Changing an antibody Fv against a DUF6883 protein

The binder covers a patch where a helix lies beside strands and loops on the target, a DUF6883 domain-containing protein from Acidobacteriota. The patch offers tyrosines and aliphatic side chains, along with glutamates and arginines. All structures and outcomes here are computed rather than measured, so even the most believable effect on binding remains a prediction.

Target sequence: MKLPNGDKAIVDLAKLLDYCLNPQHPRGRNKARVFASIGIQRAEAEYLRYALLVAAREGEAEPGGATAYGQRYTIDFGLARPSRTVRIRSSWIVRNGEELPRLTSCYVL

Starting antibody Fv: VH: QVQLQQSGPELVRPGASVKISCKASGYPLKFYYINWVKQRPGQGLEWIGWINAYYDVIKYNEKFKGKATLTVDKSSSTAFMQLSSLTSEDSAVYFCATQLLPGLRYWGQGTTVTVSS VL: DIVMTQAAFSNPVTLGTSASISCRSSKSLVDSHGDNYLYWYLQRPGQSPQLLIYRASNRFSGVPDRFSGSGSGTDFALRISRVEAEDVGVYYCGQDKDTPYTFGTGTKLELK

Computed backbone of the complex, before any changes:
């Protein structure tokens, strides 16, 4: 299925800078290490944010379980790199009382 | 909305050079692989190469090395292809197409180059 | 180079019926994750190619659900259910697994 309102999806740059691409984050540092191995570090946060917005618009979403905070979705997408395509898993939520999906995390598969 | 606008048709003599432009609107071209594709009249599609200005990399189909030169002006969001030493075999429609996620997802309208004496 | 093989013409079809277009690659297009780097493009008369199917079976944004892709490895097909007049054109398969990127020679869809 397509992500509901995926063309208006929200990717907070701080989520990328402070978590997914932060090598010092207690839960995110392994994600950041794998991103760095493919040339995506904090300096590339704008690039990754843009790729996630394109994936939200054009990708195939898998609905997850509803939680106390809202409806969850996963989008796995390919990202073209100079040597090969890599696979990225992105996680999204539509919070209760809201309509727009928000990025919660992403990592290289 | 992503749109690619290419420069207009070219009528040129053998041995000359031509430079075709491909301007993006609605997205930051700097993050994309900009591909160029040749189509001769009544023929299929032939990949020329790609350029990515973000990673500063270029790849050519070996068939087009020395024929085509790819560049990008990031400030104007415009990609260019120069064709040199033109012959009748270079008469074709040339497309730009962009790629960030896999596949050639967005295409320009094409630029017709006609090489005649 | 990976050679992509298509027949030049489909069997002519009647509006509202289905068509199938085949594509074969000279080398496997599947990667270690099971992803096929096979794409279908439609070029309508006088227009640029447009992406229909990516990764062998996924419809691109705005593509009607009457288009479906199938196959894996070296053998692929595009199916068009309920063919409409706007579906007339040349269908190309293409690959971006290896450079040079290559396309099939195109299959022309014709109406009876």
């Amino acid at each position: 299925m397509k992500l509901p309102n995926g063309d208006k999806a929200i990717v907070d740059l701080a989520k990328l800078l402070d978590y997914c691409l932060n090598p010092q984050h207690p839960r995110g540092r392994n994600k950041a290490r794998v991103f760095a191995s493919i040339g995506i570090q904090r300096a590339e946060a704008e690039y990754l944010r843009y790729a996630l917005l394109v994936a939200a618009r054009e990708g195939e979403a898998e609905p997850g379980g509803a939680t106390a905070y809202g409806q969850r979705y996963t989008i796995d997408f390919g990202l073209a790199r100079p040597s090969r395509t890599v696979r990225i898993r992105s996680s999204w939520i539509v919070r209760n009382g809201e309509e727009l999906p928000r990025l919660t995390s992403c990592y290289v598969l | 909305q992503v749109q690619l606008q290419q420069s207009g048709p070219e009528l040129v003599r053998p041995g000359a050079s031509v430079k075709i432009s491909c301007k993006a609107s609605g997205y930051p071209l700097k993050f994309y692989y900009i591909n160029w594709v040749k189509q001769r009249p009544g023929q299929g599609l032939e990949w020329i190469g790609w350029i990515n200005a973000y990673y500063d990399v270029i790849k050519y189909n070996e068939k087009f090395k020395g024929k085509a030169t790819l560049t990008v002006d990031k400030s104007s969001s415009t990609a260019f292809m120069q064709l040199s030493s033109l012959t009748s075999e270079d008469s074709a429609v040339y497309f730009c197409a962009t790629q960030l996620l896999p596949g050639l997802r967005y295409w320009g309208q094409g630029t017709t180059v006609t090489v005649s004496s | 180079d990976i050679v992509m093989t298509q027949a030049a013409f489909s069997n002519p079809v009647t509006l509202g019926t289905s068509a199938s277009i085949s594509c074969r690659s000279s080398k496997s297009l599947v990667d270690s994750h099971g992803d096929n780097y096979l794409y279908w493009y439609l070029q309508r008369p006088g227009q640029s190619p447009q992406l229909l199917i990516y990764r062998a079976s996924n419809r691109f944004s705005g593509v009607p659900d009457r288009f479906s892709g199938s196959g894996s490895g070296t053998d692929f097909a595009l199916r068009i259910s309920r063919v409409e007049a706007e579906d007339v054109g040349v269908y190309y398969c293409g690959q971006d697994k290896d450079t040079p990127y290559t396309f099939g020679t195109g299959t022309k869809l014709e109406l009876k």

Numbering runs sequentially along each chain and follows no antibody scheme. Binder residues carry VH or VL, and all others belong to the target. Each mutant is made from and compared with the current lead, which at first is the starting design.

1. What does VH Phe31Tyr do to the interaction with the target? Nothing notable; the interaction is predicted to hold. In CDR-H1, VH Phe31 rests against Glu46, Tyr47 and Tyr50 of the target helix. Tyrosine loses Glu46 but keeps both aromatic neighbours, which suggests that either ring suits the site. The change is not kept.

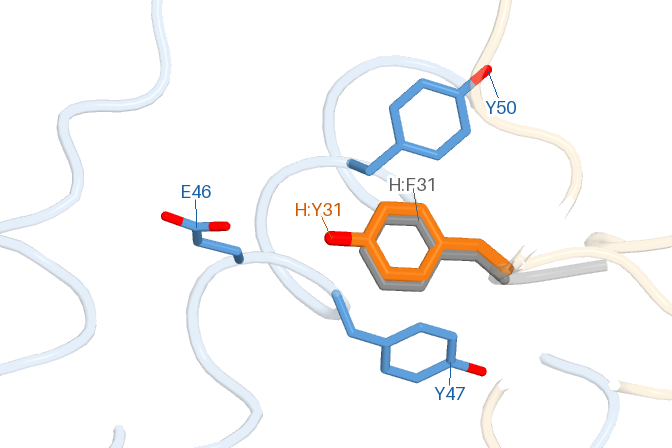
VH Phe31Tyr is shown beside Glu46, Tyr47 and Tyr50, with the old side chain gray, the new one orange and target residues blue. Only one of the repeated predictions is pictured each time, with dashes for its possible hydrogen bonds; the text counts only contacts that most of the models share.

2. Does binding survive VH Phe31Asn/VL Arg55Val intact? No, it is predicted to weaken greatly. The changes remove the ring that lies against the helix and a CDR-L2 positive charge close to the target's Arg87. The mutant cannot be placed reliably on the target, so there are no new contacts to read. Trading a ring for a small polar amide seems likelier to hurt than removing a like charge, but the effects cannot be separated. Both changes are dropped.

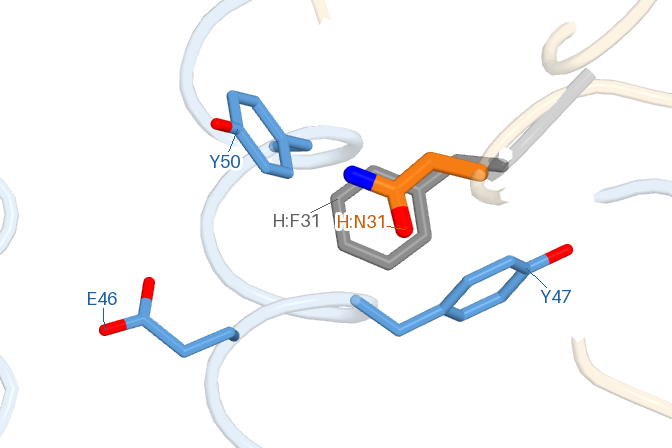
VH Phe31Asn is shown with target Glu46, Tyr47 and Tyr50.

3. Suppose you need a binder at least as good as the current lead: does VH Tyr54Phe clear that bar? Yes, and it is predicted to surpass it. This CDR-H2 ring touches Glu44 and Tyr47 both before and after, so the contacts alone do not explain the gain. Perhaps the hydroxyl gives up water on binding without finding a hydrogen bond in return. This mutant becomes the current lead.

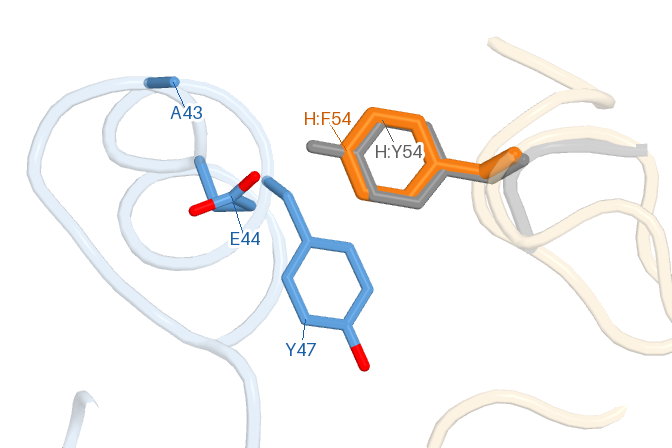
VH Tyr54Phe is shown with target Ala43, Glu44 and Tyr47.

4. Does VH Phe54Tyr/VH Leu100Val favour or disfavour binding? It strongly disfavours predicted binding. In CDR-H3, VH Leu100 nestles among Tyr47, Tyr50, Ala51, Val54 and Leu79, and its backbone hydrogen-bonds to that of Ala80. No trustworthy bound arrangement emerges for the mutant. Since the first change merely restores the starting design, which has a defined interface, that loss points to the valine. Shorter and branched nearer the backbone, it probably fills the hollow poorly. Neither change is kept.

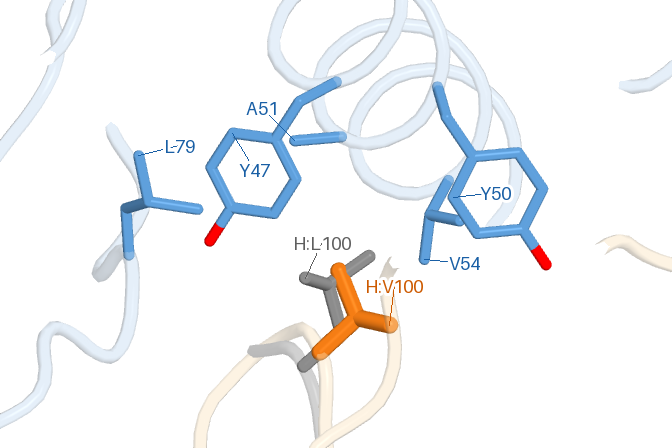
VH Leu100Val is shown with target Tyr47, Tyr50, Ala51, Val54 and Leu79.

5. Does VH Tyr55Phe strengthen or weaken the complex? It strengthens the modelled complex. The CDR-H2 tyrosine lies against Tyr47 and Arg81 and hydrogen-bonds to the latter. Phenylalanine gives up that bond, keeps both neighbours and also reaches Glu44. The broader packing may be worth more than a hydrogen bond for which water competes. This mutant becomes the current lead, carrying VH Phe54 and VH Phe55.

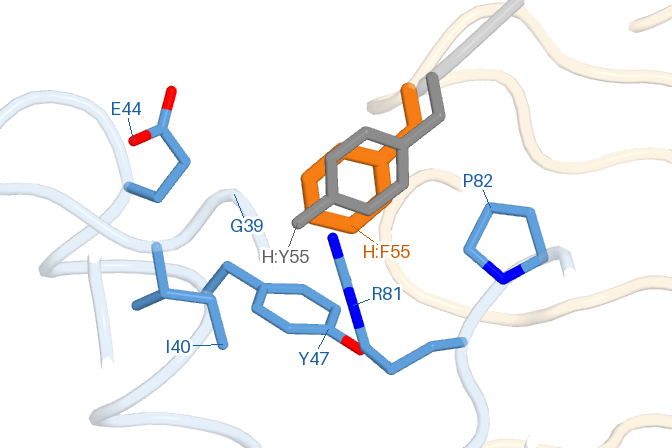
VH Tyr55Phe is shown with target residues including Glu44, Tyr47 and Arg81.

6. What does VL Tyr37Glu do to the interaction? Little; predicted binding stays about the same. The CDR-L1 tyrosine leans on Thr85 in a target strand, whereas glutamate only grazes it. That packing apparently contributes little, and the added charge brings no evident benefit. The current lead stands.

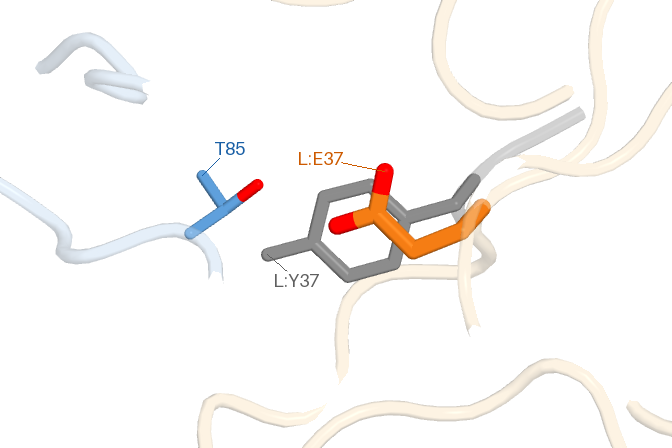
VL Tyr37Glu is shown with target Thr85.

7. Does binding come through VH Tyr27His/VH Phe31Leu intact? No, it is expected to weaken. In CDR-H1, VH Tyr27 brushes Tyr50 and Arg57, while histidine brushes only Tyr50. VH Leu31 keeps Tyr47 and Tyr50 but loses Glu46. Mutant 1 loses Glu46 without penalty, so a better guess is that the target tyrosines prefer a flat ring, although the histidine may be partly or wholly responsible. Neither change is carried forward.

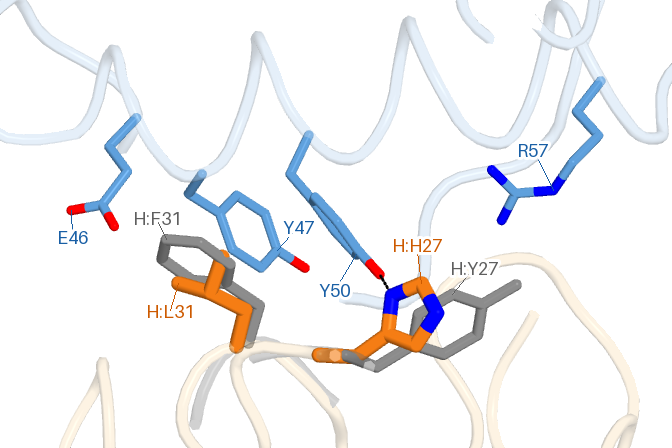
VH Tyr27His/VH Phe31Leu is shown with target Glu46, Tyr47, Tyr50 and Arg57.

8. Is VH Tyr106Ala/VL Asp35Glu at least as good as the current lead? Yes, it roughly matches it in predicted binding. Alanine in CDR-H3 gives up the tyrosine's hydrogen bond and packing with Glu58, while the longer acid in CDR-L1 preserves the contact and salt bridge with Arg87. Elsewhere, VH Tyr33 parts from Arg81 and VH Trp50 from Pro82. These lost contacts seem dispensable, unless one change offsets the other. The current lead is unchanged.

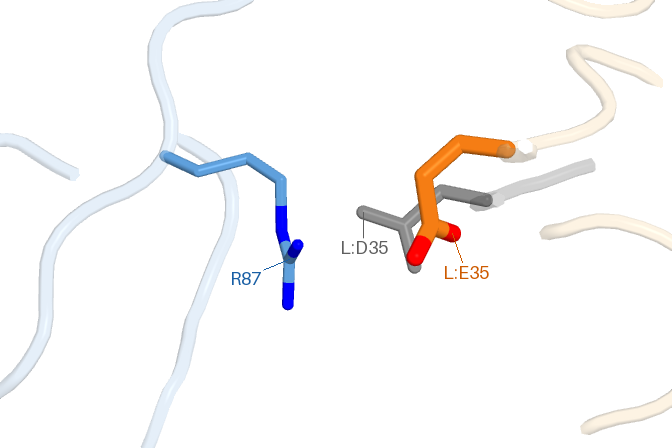
VL Asp35Glu is shown with target Arg87.

9. Is VH Tyr33Ser favourable or unfavourable for binding? It is computed to be unfavourable. The CDR-H1 tyrosine covers Ala80 and Arg81 on a target strand, but serine makes no lasting contact, presumably because it is too short. VL Phe60 also comes away from Glu58, so the effect may not be purely local. The tyrosine stays.

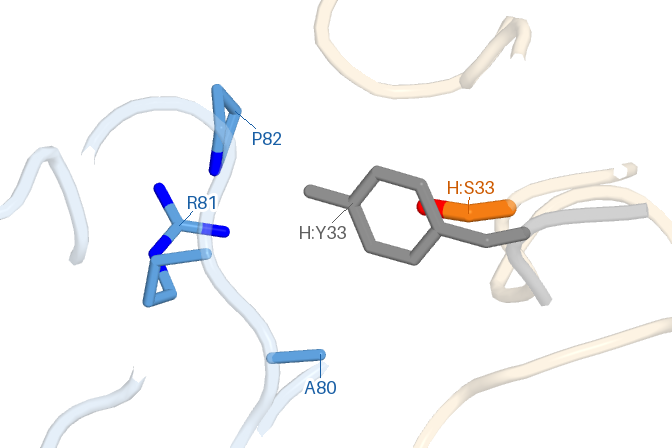
VH Tyr33Ser is shown with target Ala80, Arg81 and Pro82.

10. Does VL Tyr37Val strengthen or weaken the complex? It is predicted to do neither. Valine loses the tyrosine's contact with Thr85 and finds no stable replacement. With both an acid and a small hydrophobic residue tolerated, this position seems to bear little of the load. The change is not adopted.

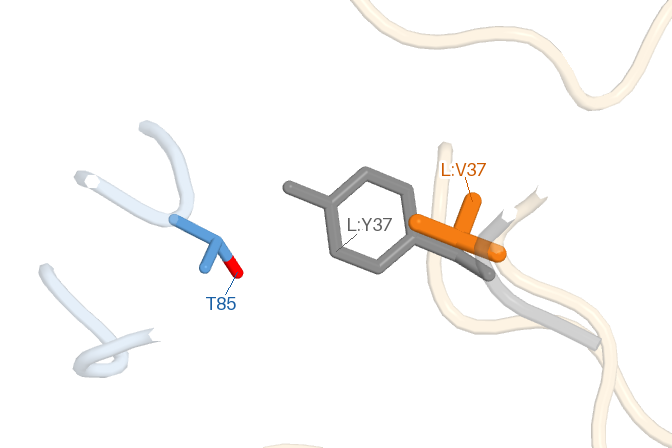
VL Tyr37Val is shown with target Thr85.

11. What does VH Pro28Leu/VL His33Asp do to the interaction? It loosens the modelled interaction. Leucine in CDR-H1 keeps the proline's contact with Tyr50 and adds a backbone hydrogen bond to it. In CDR-L1, VL His33 sits against Arg87 and makes a backbone hydrogen bond to it, whereas aspartate has no persistent hold on the target. The lost contacts cast suspicion on the aspartate, but this pair alone cannot settle the matter. Both changes are discarded.

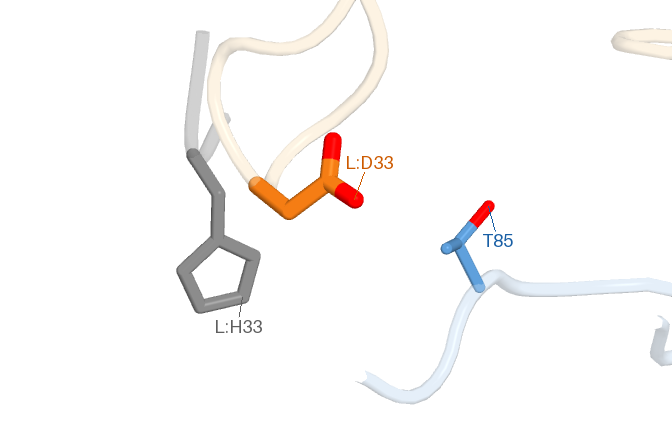
VL His33Asp is shown with target Thr85, with the old binder laid onto the new pose.

12. Does binding survive VH Pro102Gln/VL Tyr54His intact? Yes, and it is predicted to improve. The CDR-H3 proline simply rests on Gly78. Glutamine keeps that contact, adds a backbone-to-backbone hydrogen bond with Gly78, touches Thr85 and hydrogen-bonds to Arg87. Unlike proline, it has a backbone NH to offer a strand, as well as a long polar side chain. Meanwhile, the framework change at VL Tyr54 removes a hydrogen bond to the Glu58 backbone, leaving histidine out of regular contact, and VH Leu100 loses Leu79. The new bonds plausibly outweigh these losses, though neither change is tested alone. Both enter the current lead.

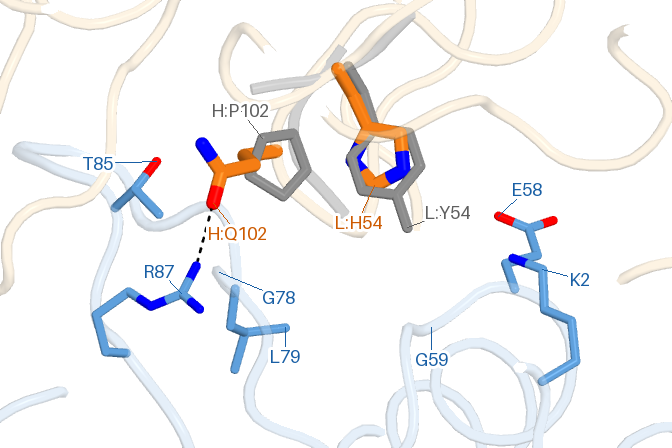
VH Pro102Gln/VL Tyr54His is shown with target residues including Glu58, Gly78, Thr85 and Arg87.

13. With the current lead as the bar, does VL Phe60Glu clear it? Yes, predicted binding is about level. The CDR-L2 ring lies against Glu58, while glutamate stays off the target, and VH Tyr106 also loses its packing with Glu58. As in mutant 8, contacts around this target residue appear to matter little. The phenylalanine is retained.

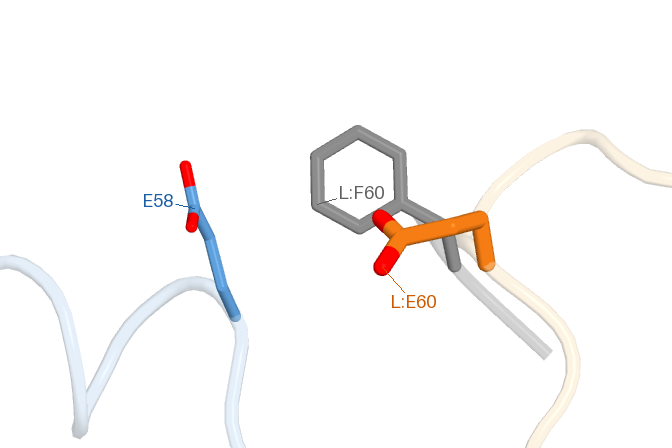
VL Phe60Glu is shown with target Glu58.

14. Does VL His33Asp on its own favour or disfavour binding? It disfavours predicted binding. In the current lead, histidine touches Arg87 and Leu109. Aspartate keeps only Arg87 and forms no salt bridge despite the opposite charge, while VL Arg55 comes into contact with that same arginine. Losing Leu109 or crowding like charges could explain the cost. The result strengthens the suspicion raised by mutant 11, and the change is dropped.

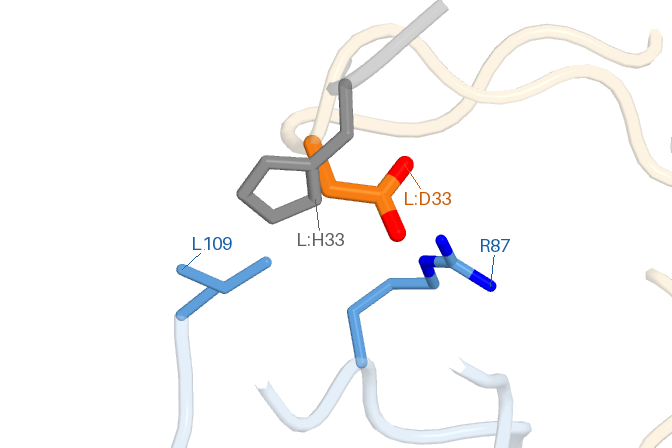
VL His33Asp is shown with target Arg87 and Leu109.

15. Does VL His33Gln make the complex stronger or weaker? Neither, according to the prediction. Glutamine exchanges the histidine's packing against Arg87 and Leu109 for a hydrogen bond to the Leu109 backbone. A neutral polar side chain that still reaches Leu109 seems to serve where the short, charged aspartate does not. The histidine stays.

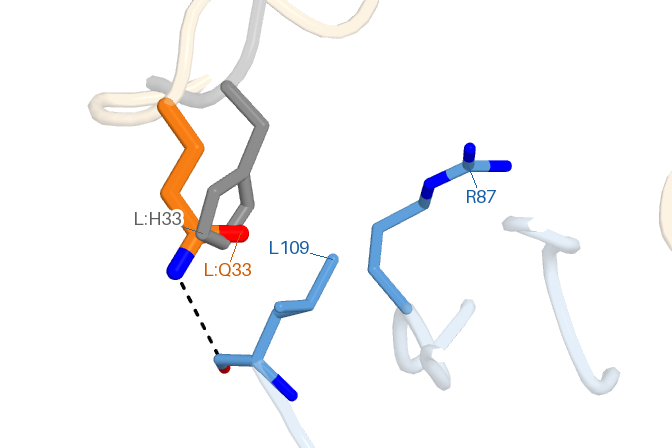
VL His33Gln is shown with target Arg87 and Leu109.

The best design overall is mutant 12, which carries VH Tyr54Phe/VH Tyr55Phe/VH Pro102Gln/VL Tyr54His. It is predicted to bind far better than the starting design, and its interface is modelled with confidence.

Final sequence: VH: QVQLQQSGPELVRPGASVKISCKASGYPLKFYYINWVKQRPGQGLEWIGWINAFFDVIKYNEKFKGKATLTVDKSSSTAFMQLSSLTSEDSAVYFCATQLLQGLRYWGQGTTVTVSS VL: DIVMTQAAFSNPVTLGTSASISCRSSKSLVDSHGDNYLYWYLQRPGQSPQLLIHRASNRFSGVPDRFSGSGSGTDFALRISRVEAEDVGVYYCGQDKDTPYTFGTGTKLELK

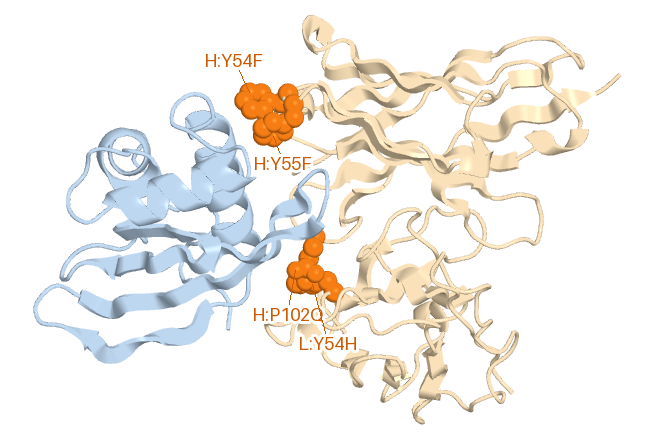
The whole final complex is shown with the target pale blue, the binder pale orange and the side chains that differ from the start as orange spheres.

The predictions favour a binder that covers the target helix and the neighbouring strand with hydrophobic and aromatic VH side chains. VH Leu100 fills the central hollow, with the untested VH Leu101 alongside. An aromatic ring at VH 31 appears to suit Tyr47 and Tyr50, and tyrosine at VH 33 reaches Ala80 and Arg81. At VH 54 and VH 55, phenylalanine is preferred to tyrosine. Along the strands, the predictions favour polar partners: glutamine at VH 102, at least when paired with VL His54, and histidine or glutamine at VL 33. Either acid at VL 35 keeps the salt bridge to Arg87.

VL 37 and VL 60 tolerate the changes tried, as VH 106 probably does. The predictions argue against valine at VH 100, serine at VH 33 and aspartate at VL 33. They also caution against removing the ring at VH 31, although that evidence comes only from paired changes.